The target is bovine nuclear transport factor 2, which carries Ran into the nucleus. The site spans its N-terminal tail, the helix that follows, and a nearby strand and loop.

Target sequence: MGDKPIWEQIGSSFIQHYYQLFDNDRTQLGAIYIDASCLTWEGQQFQGKAAIVEKLSSLPFQKIQHSITAQDHQPTPDSCIISMVVGQLKADEDPIMGFHQMFLLKNINDAWVCTNDMFRLALHNFG

The binder is a nanobody, starting from: QVQLQESGGGLVQPGSSLRLSCAASGFDFDKYSMHWVRQAPGKGPEWVSSISKDGKTTNYATSVKGRFSISRDNPSKTLYLQMNSLRPEDSAVYYCAALRISPPDGPLRAKLYRGQGTQVTVSS

Co-folded model of the target and the binder:
Amino acid sequence: MGDKPIWEQIGSSFIQHYYQLFDNDRTQLGAIYIDASCLTWEGQQFQGKAAIVEKLSSLPFQKIQHSITAQDHQPTPDSCIISMVVGQLKADEDPIMGFHQMFLLKNINDAWVCTNDMFRLALHNFG
Amino acid sequence: QVQLQESGGGLVQPGSSLRLSCAASGFDFDKYSMHWVRQAPGKGPEWVSSISKDGKTTNYATSVKGRFSISRDNPSKTLYLQMNSLRPEDSAVYYCAALRISPPDGPLRAKLYRGQGTQVTVSS
């Protein structure tokens, strides 16, 4: 209760909005990236809003649902927000998979956009 | 022109009380949640307390719970922080802040205004 900083409120609102857009219609995610944005998706880099939306729109599934297990938010010295997400996703009829994703959020004219985005499936090798 | 002006800070002894005020203008005060944030020299900002736009929900950092009380008066566009049983670790510049996160229509929009701060120093 006593640990709700302003950056956590903004960060958590961004995360909720991001996955709602992603799961409902990921072709609309262009509103949250800018031309300077960079996405690393499973180690592959995509530069700029157009390339990022093209990559996300082309992912090989029809339906997806993200479920957030935990999230962490930090203010940066230059007034950005680092947001880290750990969760689970279900794409089509595939088994549920874990994932983690990191966002760097920047305020541009009261709009909070993502300038850096790194996504990986949480694959474990217990051996 | 948005303005948040804090006042009421000062130099006091441990155990004393202070009441901070924040006068707001230039925005729809009653649509914003209001916050107190403090920053001591060499440390990052620390959130202290929040109050919902209608004044009915308050929250406090564990370090101040039971000693500090946040309130607001929407007709006068003023935010308050009553600080009791002050300790040396409460010494900081205290900022009031106004936050409004709008329902998404495109990117997430969040307006955040912050005042210039008022110094509170608690020392013997």

All structures and binding effects described here are computed predictions rather than measurements.

The first round evaluates D105G in CDR3. This binder is predicted to be probably weaker than the starting design. Neither residue holds a steady target contact, but the salt bridge from binder K111 to target D110 disappears. Glycine may loosen the loop, and D105 stays.

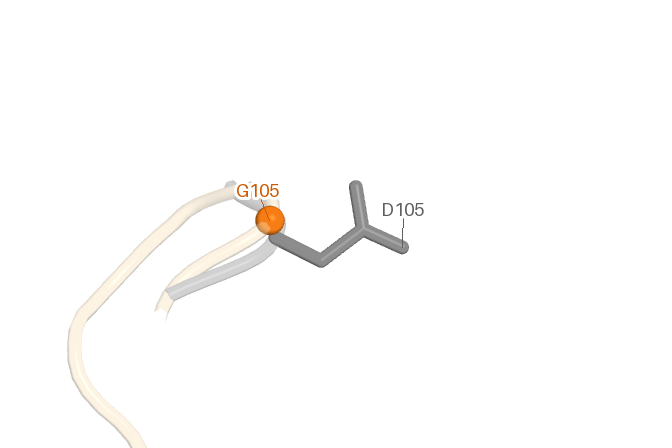
D105G, with no target residue near enough to draw; close-ups show old side chains in gray, new ones in orange and target residues in blue. Throughout, dashed lines are the polar contacts of just the one model drawn; the discussion ignores those that don't recur across predictions.

Relative to the best design so far, N59F in CDR2 with L108H in CDR3 gives a far poorer predicted binder. N59 has no steady contact, whereas L108 lies against target S13 and F14 and pairs its backbone with target W112. The variant cannot be placed reliably. A polar ring may suit this hydrophobic spot badly, though neither swap is tested alone.

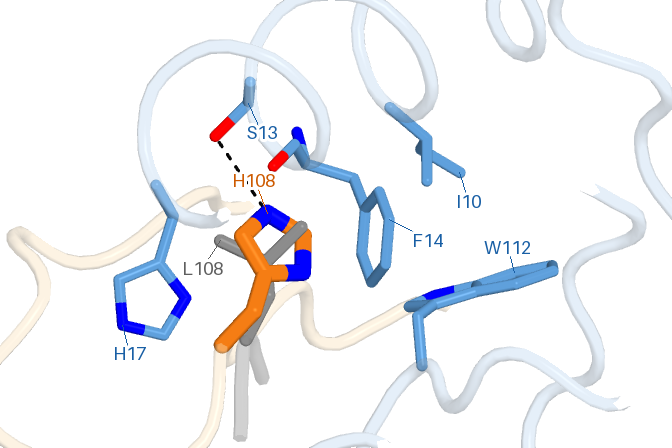
L108H with target I10, S13, F14, H17 and W112.

The modelled grip of the R109K variant neither tightens nor loosens appreciably. Lysine keeps this CDR3 position against target A111 but drops arginine's hydrogen bond to the backbone of target N109, suggesting that bond is dispensable. The swap is not carried forward.

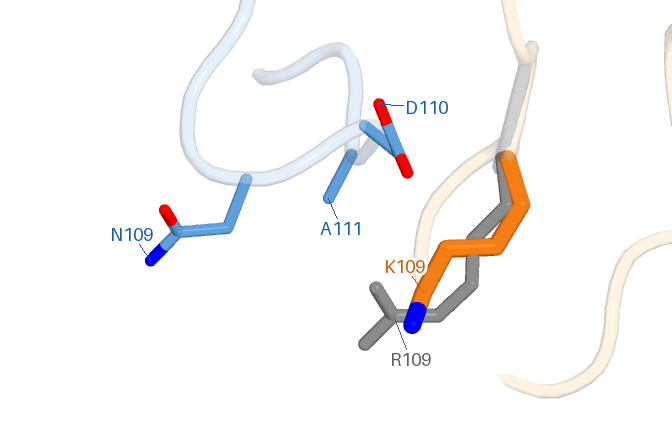
R109K with target N109, D110 and A111.

Next come L99G and P107V, both in CDR3. This binder is expected to bind about as strongly as the best design so far. L99 covers target I6, Q9 and I10, while glycine only grazes I6. Valine keeps proline's contact with target A111 but not A31. New contacts elsewhere, including binder L108 against target I10, may compensate. Neither swap is kept.

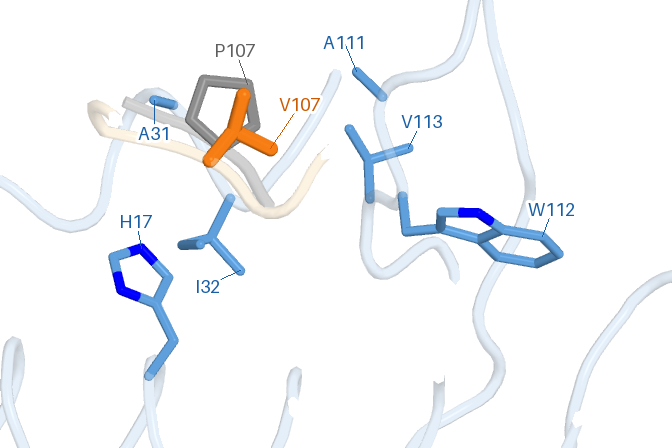
P107V with target H17, A31, I32, A111, W112 and V113.

Relative to the best design so far, P107D makes a roughly equivalent binder in the prediction. Aspartate keeps the contact with target A31 and gives up A111. The position appears to tolerate even a charge, but proline stays.

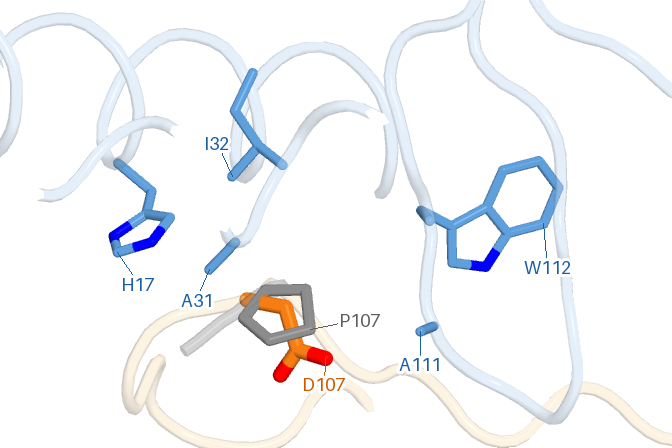
P107D with target H17, A31, I32, A111 and W112.

With L112F in CDR3, the computed grip loosens. Both side chains touch target I6, so the ring adds bulk without finding a new partner. Framework W47 also loses target K4, which may reflect a shift to make room.

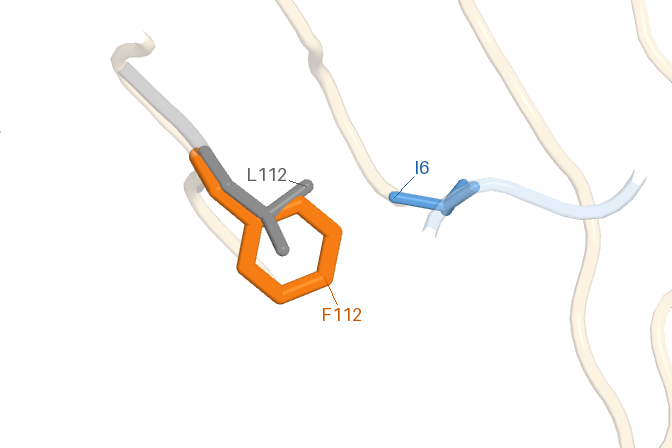
L112F with target I6.

This round evaluates H35Y in CDR1. The binder is predicted to bind more weakly than the best design so far. Histidine rests on target I6, and tyrosine adds target P5 and a hydrogen bond to the K4 backbone. However, binder L99 loses target I6 and binder I101 loses target I10. The larger ring may gain the tail at the expense of the helix.

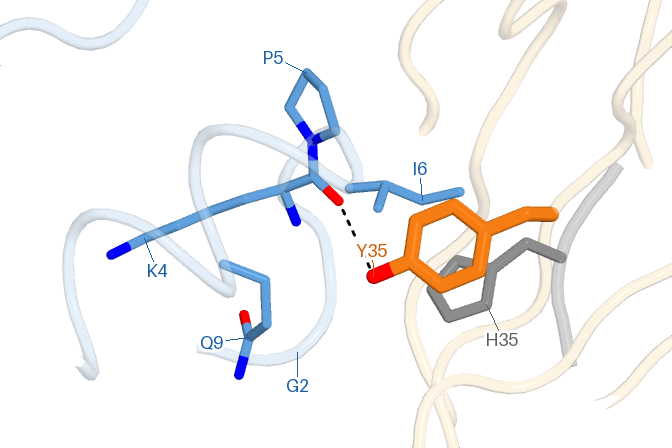
H35Y with target G2, K4, P5, I6 and Q9.

Against the best design so far, L99E makes a far poorer predicted binder. Leucine's contacts with target I6, Q9 and I10 give way to an uncertain placement. Since glycine is tolerated here alongside P107V, the likely problem is burying a charge beside two isoleucines.

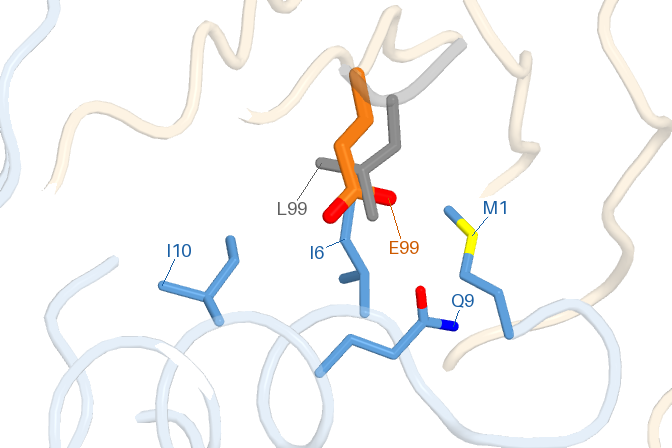
L99E with target M1, I6, Q9 and I10.

The modelled grip of the variant carrying R109D and K111H loosens sharply, and no dependable complex emerges. Binder R109 bonds to the backbone of target N109, and binder K111 forms the salt bridge with target D110. Removing both positive charges from CDR3 and adding a negative one plausibly turns attraction into repulsion.

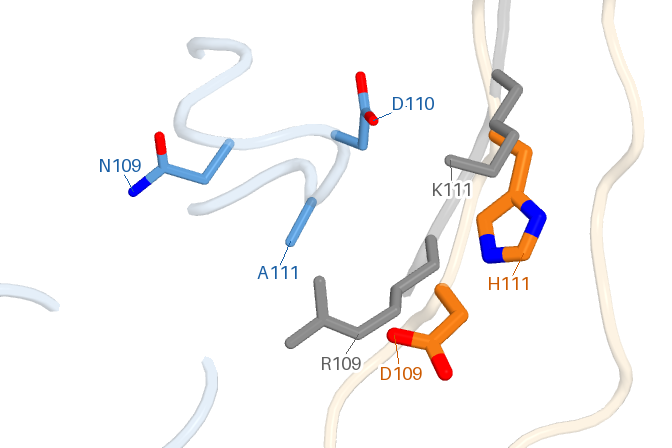
R109D and K111H with target N109, D110 and A111.

The next swap is A110S in CDR3. This binder is predicted to bind more strongly than the best design so far. Alanine touches target I10 and pairs its backbone with target D110. Serine keeps the pairing and trades the I10 contact for a hydrogen bond to target W112. A small hydroxyl finding a partner probably explains the gain, and A110S is carried forward.

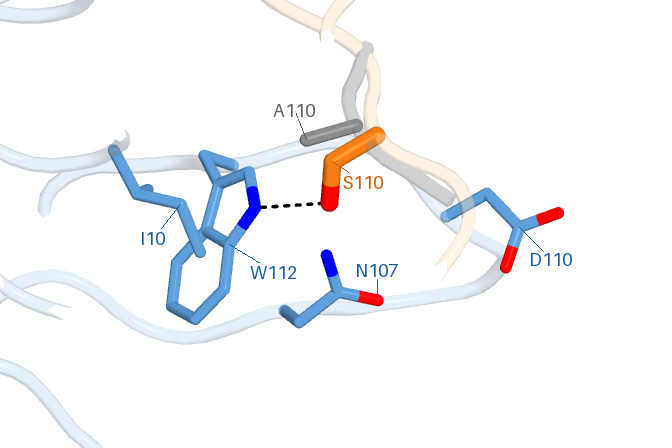
A110S with target I10, N107, D110 and W112.

Relative to that design, H35W with N59K makes a poorer predicted binder. H35 now touches target I6 and hydrogen-bonds to Q9. Tryptophan contacts both but bonds to the target K4 backbone instead. Binder N59 now rests on target D3, which lysine only brushes. The salt bridge to target D110 also goes, and either swap could be responsible.

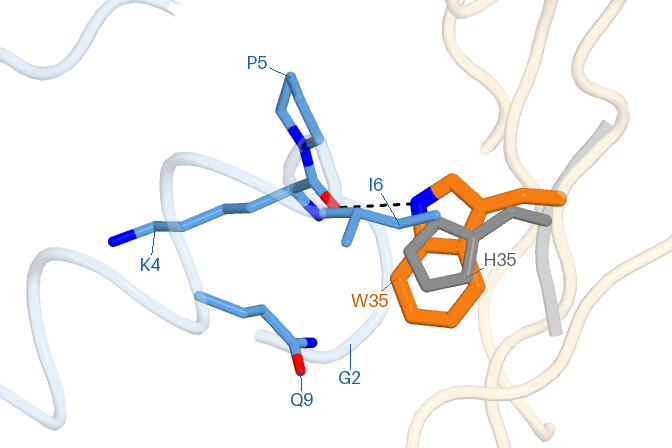
H35W with target G2, K4, P5, I6 and Q9.

With T58S in CDR2 and P103I in CDR3, the computed grip tightens. Position 58 skims target D3 before and after. P103 has no steady contact, whereas isoleucine reaches target H17, taking over from binder P104. A branched hydrophobe against that ring is a plausible benefit, though the pair leaves the credit unresolved. Both swaps are kept.

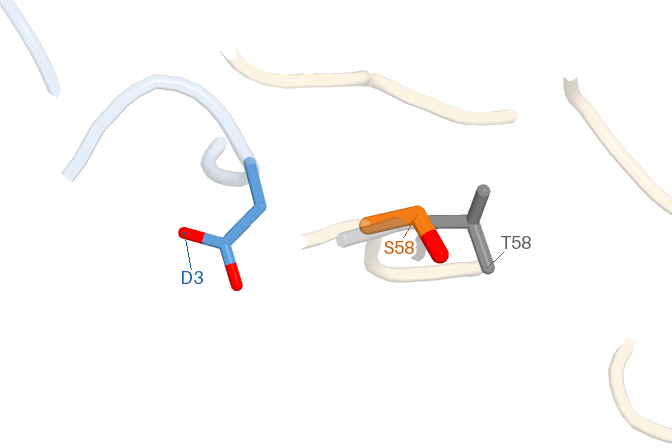
T58S with target D3.

This round evaluates P107L with S110I. The binder is expected to bind far more weakly than the best design so far, and its position on the target becomes unclear. P107 touches target A111, while S110 bonds to target D110 and W112. Position 107 has tolerated other residues, so suspicion falls on isoleucine's bulk and missing hydroxyl, without proof.

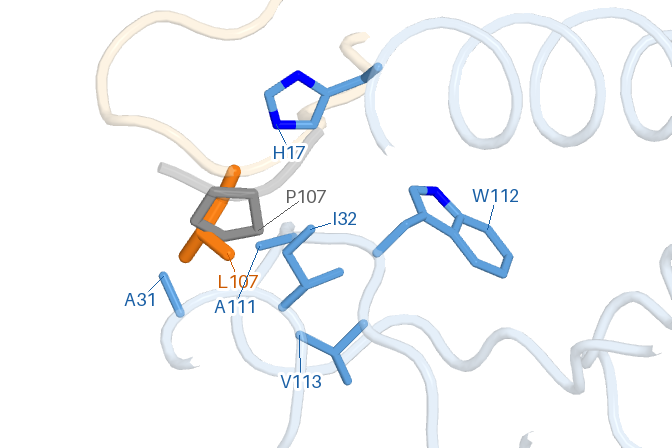
P107L with target H17, A31, I32, A111, W112 and V113.

Compared with the best design so far, L99W with L108Y makes a far poorer predicted binder, with no trustworthy bound arrangement. L99 fits against target I6, Q9 and I10, and L108 against target S13, F14 and W112. Large aromatic rings may overfill one or both spaces.

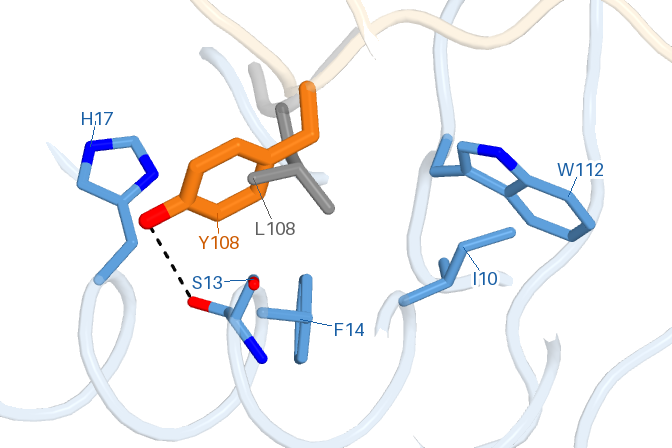
L108Y with target I10, S13, F14, H17 and W112.

The modelled grip of the S50N variant loosens greatly. This CDR2 serine touches target D3 and K4 and bonds to the K4 backbone. Asparagine keeps the bond and the D3 contact but no longer nestles against K4, and binder S33 loses its bond to target Q9. Crowding is possible, though the contacts hardly explain so large a drop.

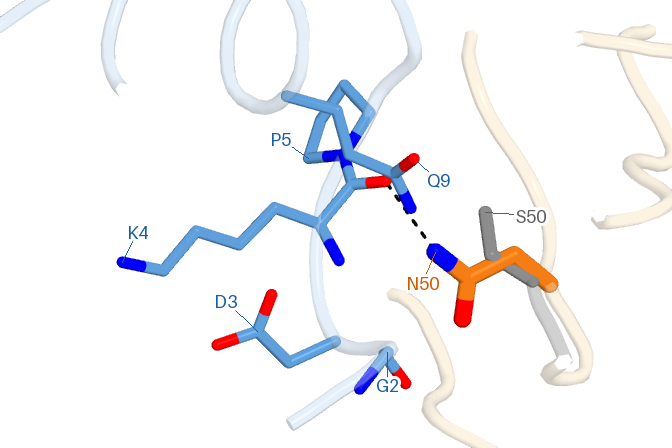
S50N with target G2, D3, K4, P5 and Q9.

S50H is evaluated at the same position. This binder is predicted to bind more weakly than the best design so far. Histidine exchanges serine's tail contacts for a hydrogen bond to target Q9, and target G2 moves toward framework P45 and W47. Both replacements suggest that the tail sits better against a small residue, and S50 stays.

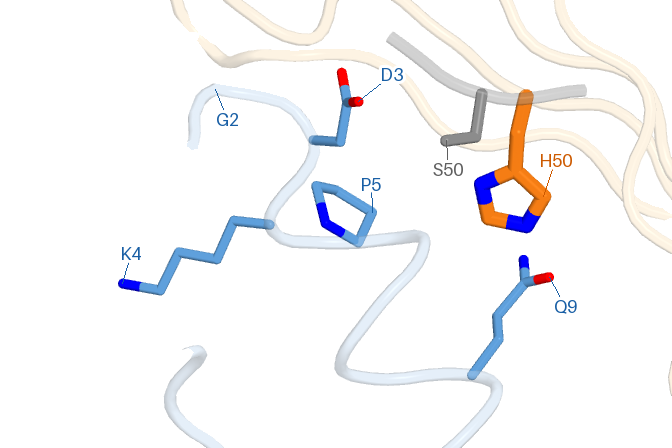
S50H with target G2, D3, K4, P5 and Q9.

Relative to the best design so far, T57S in CDR2 makes a better predicted binder. Both residues touch target D3, but the backbone of binder S58 now hydrogen-bonds to it too. Removing threonine's methyl group may let the tail settle closer. The swap is kept.

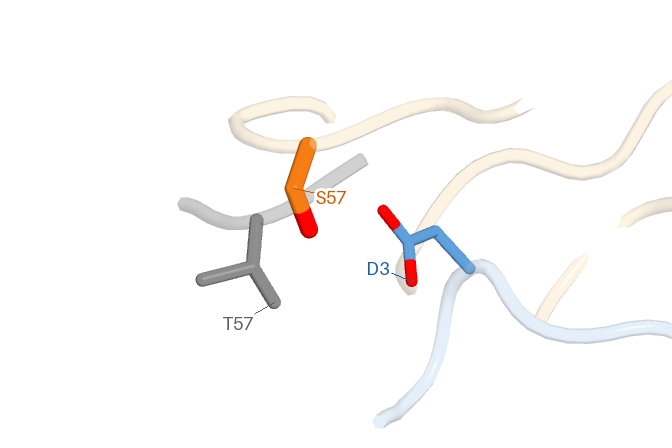
T57S with target D3.

The best design overall carries T57S, T58S, P103I and A110S, and is predicted to bind far better than the start.

Final sequence: QVQLQESGGGLVQPGSSLRLSCAASGFDFDKYSMHWVRQAPGKGPEWVSSISKDGKSSNYATSVKGRFSISRDNPSKTLYLQMNSLRPEDSAVYYCAALRISIPDGPLRSKLYRGQGTQVTVSS

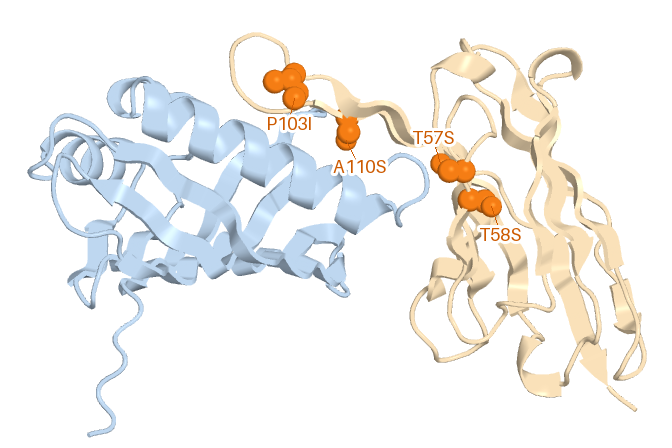
The final complex, with the target in pale blue, the binder in pale orange and side chains that differ from the start as orange spheres.

The predictions favor a CDR3 that lays aliphatic side chains, L99, I101, I103 and L108, along the target helix from I6 to H17. Binder positions 108 and 110 also pair their backbones with target W112 and D110. A small hydroxyl suits binder position 110, and K111 supplies a positive charge beside target D110. Against the target's tail, the favored CDR2 has serines at 50, 57 and 58. Binder position 107 is more forgiving, and 109 accepts lysine.

On the binder, the predictions argue against larger rings at 35 and 112, larger residues at 50, a negative charge at 99 and probably glycine at 105. Paired swaps also caution against aromatics at 99 and 108, bulk at 110, and removing the positive charges at 109 and 111.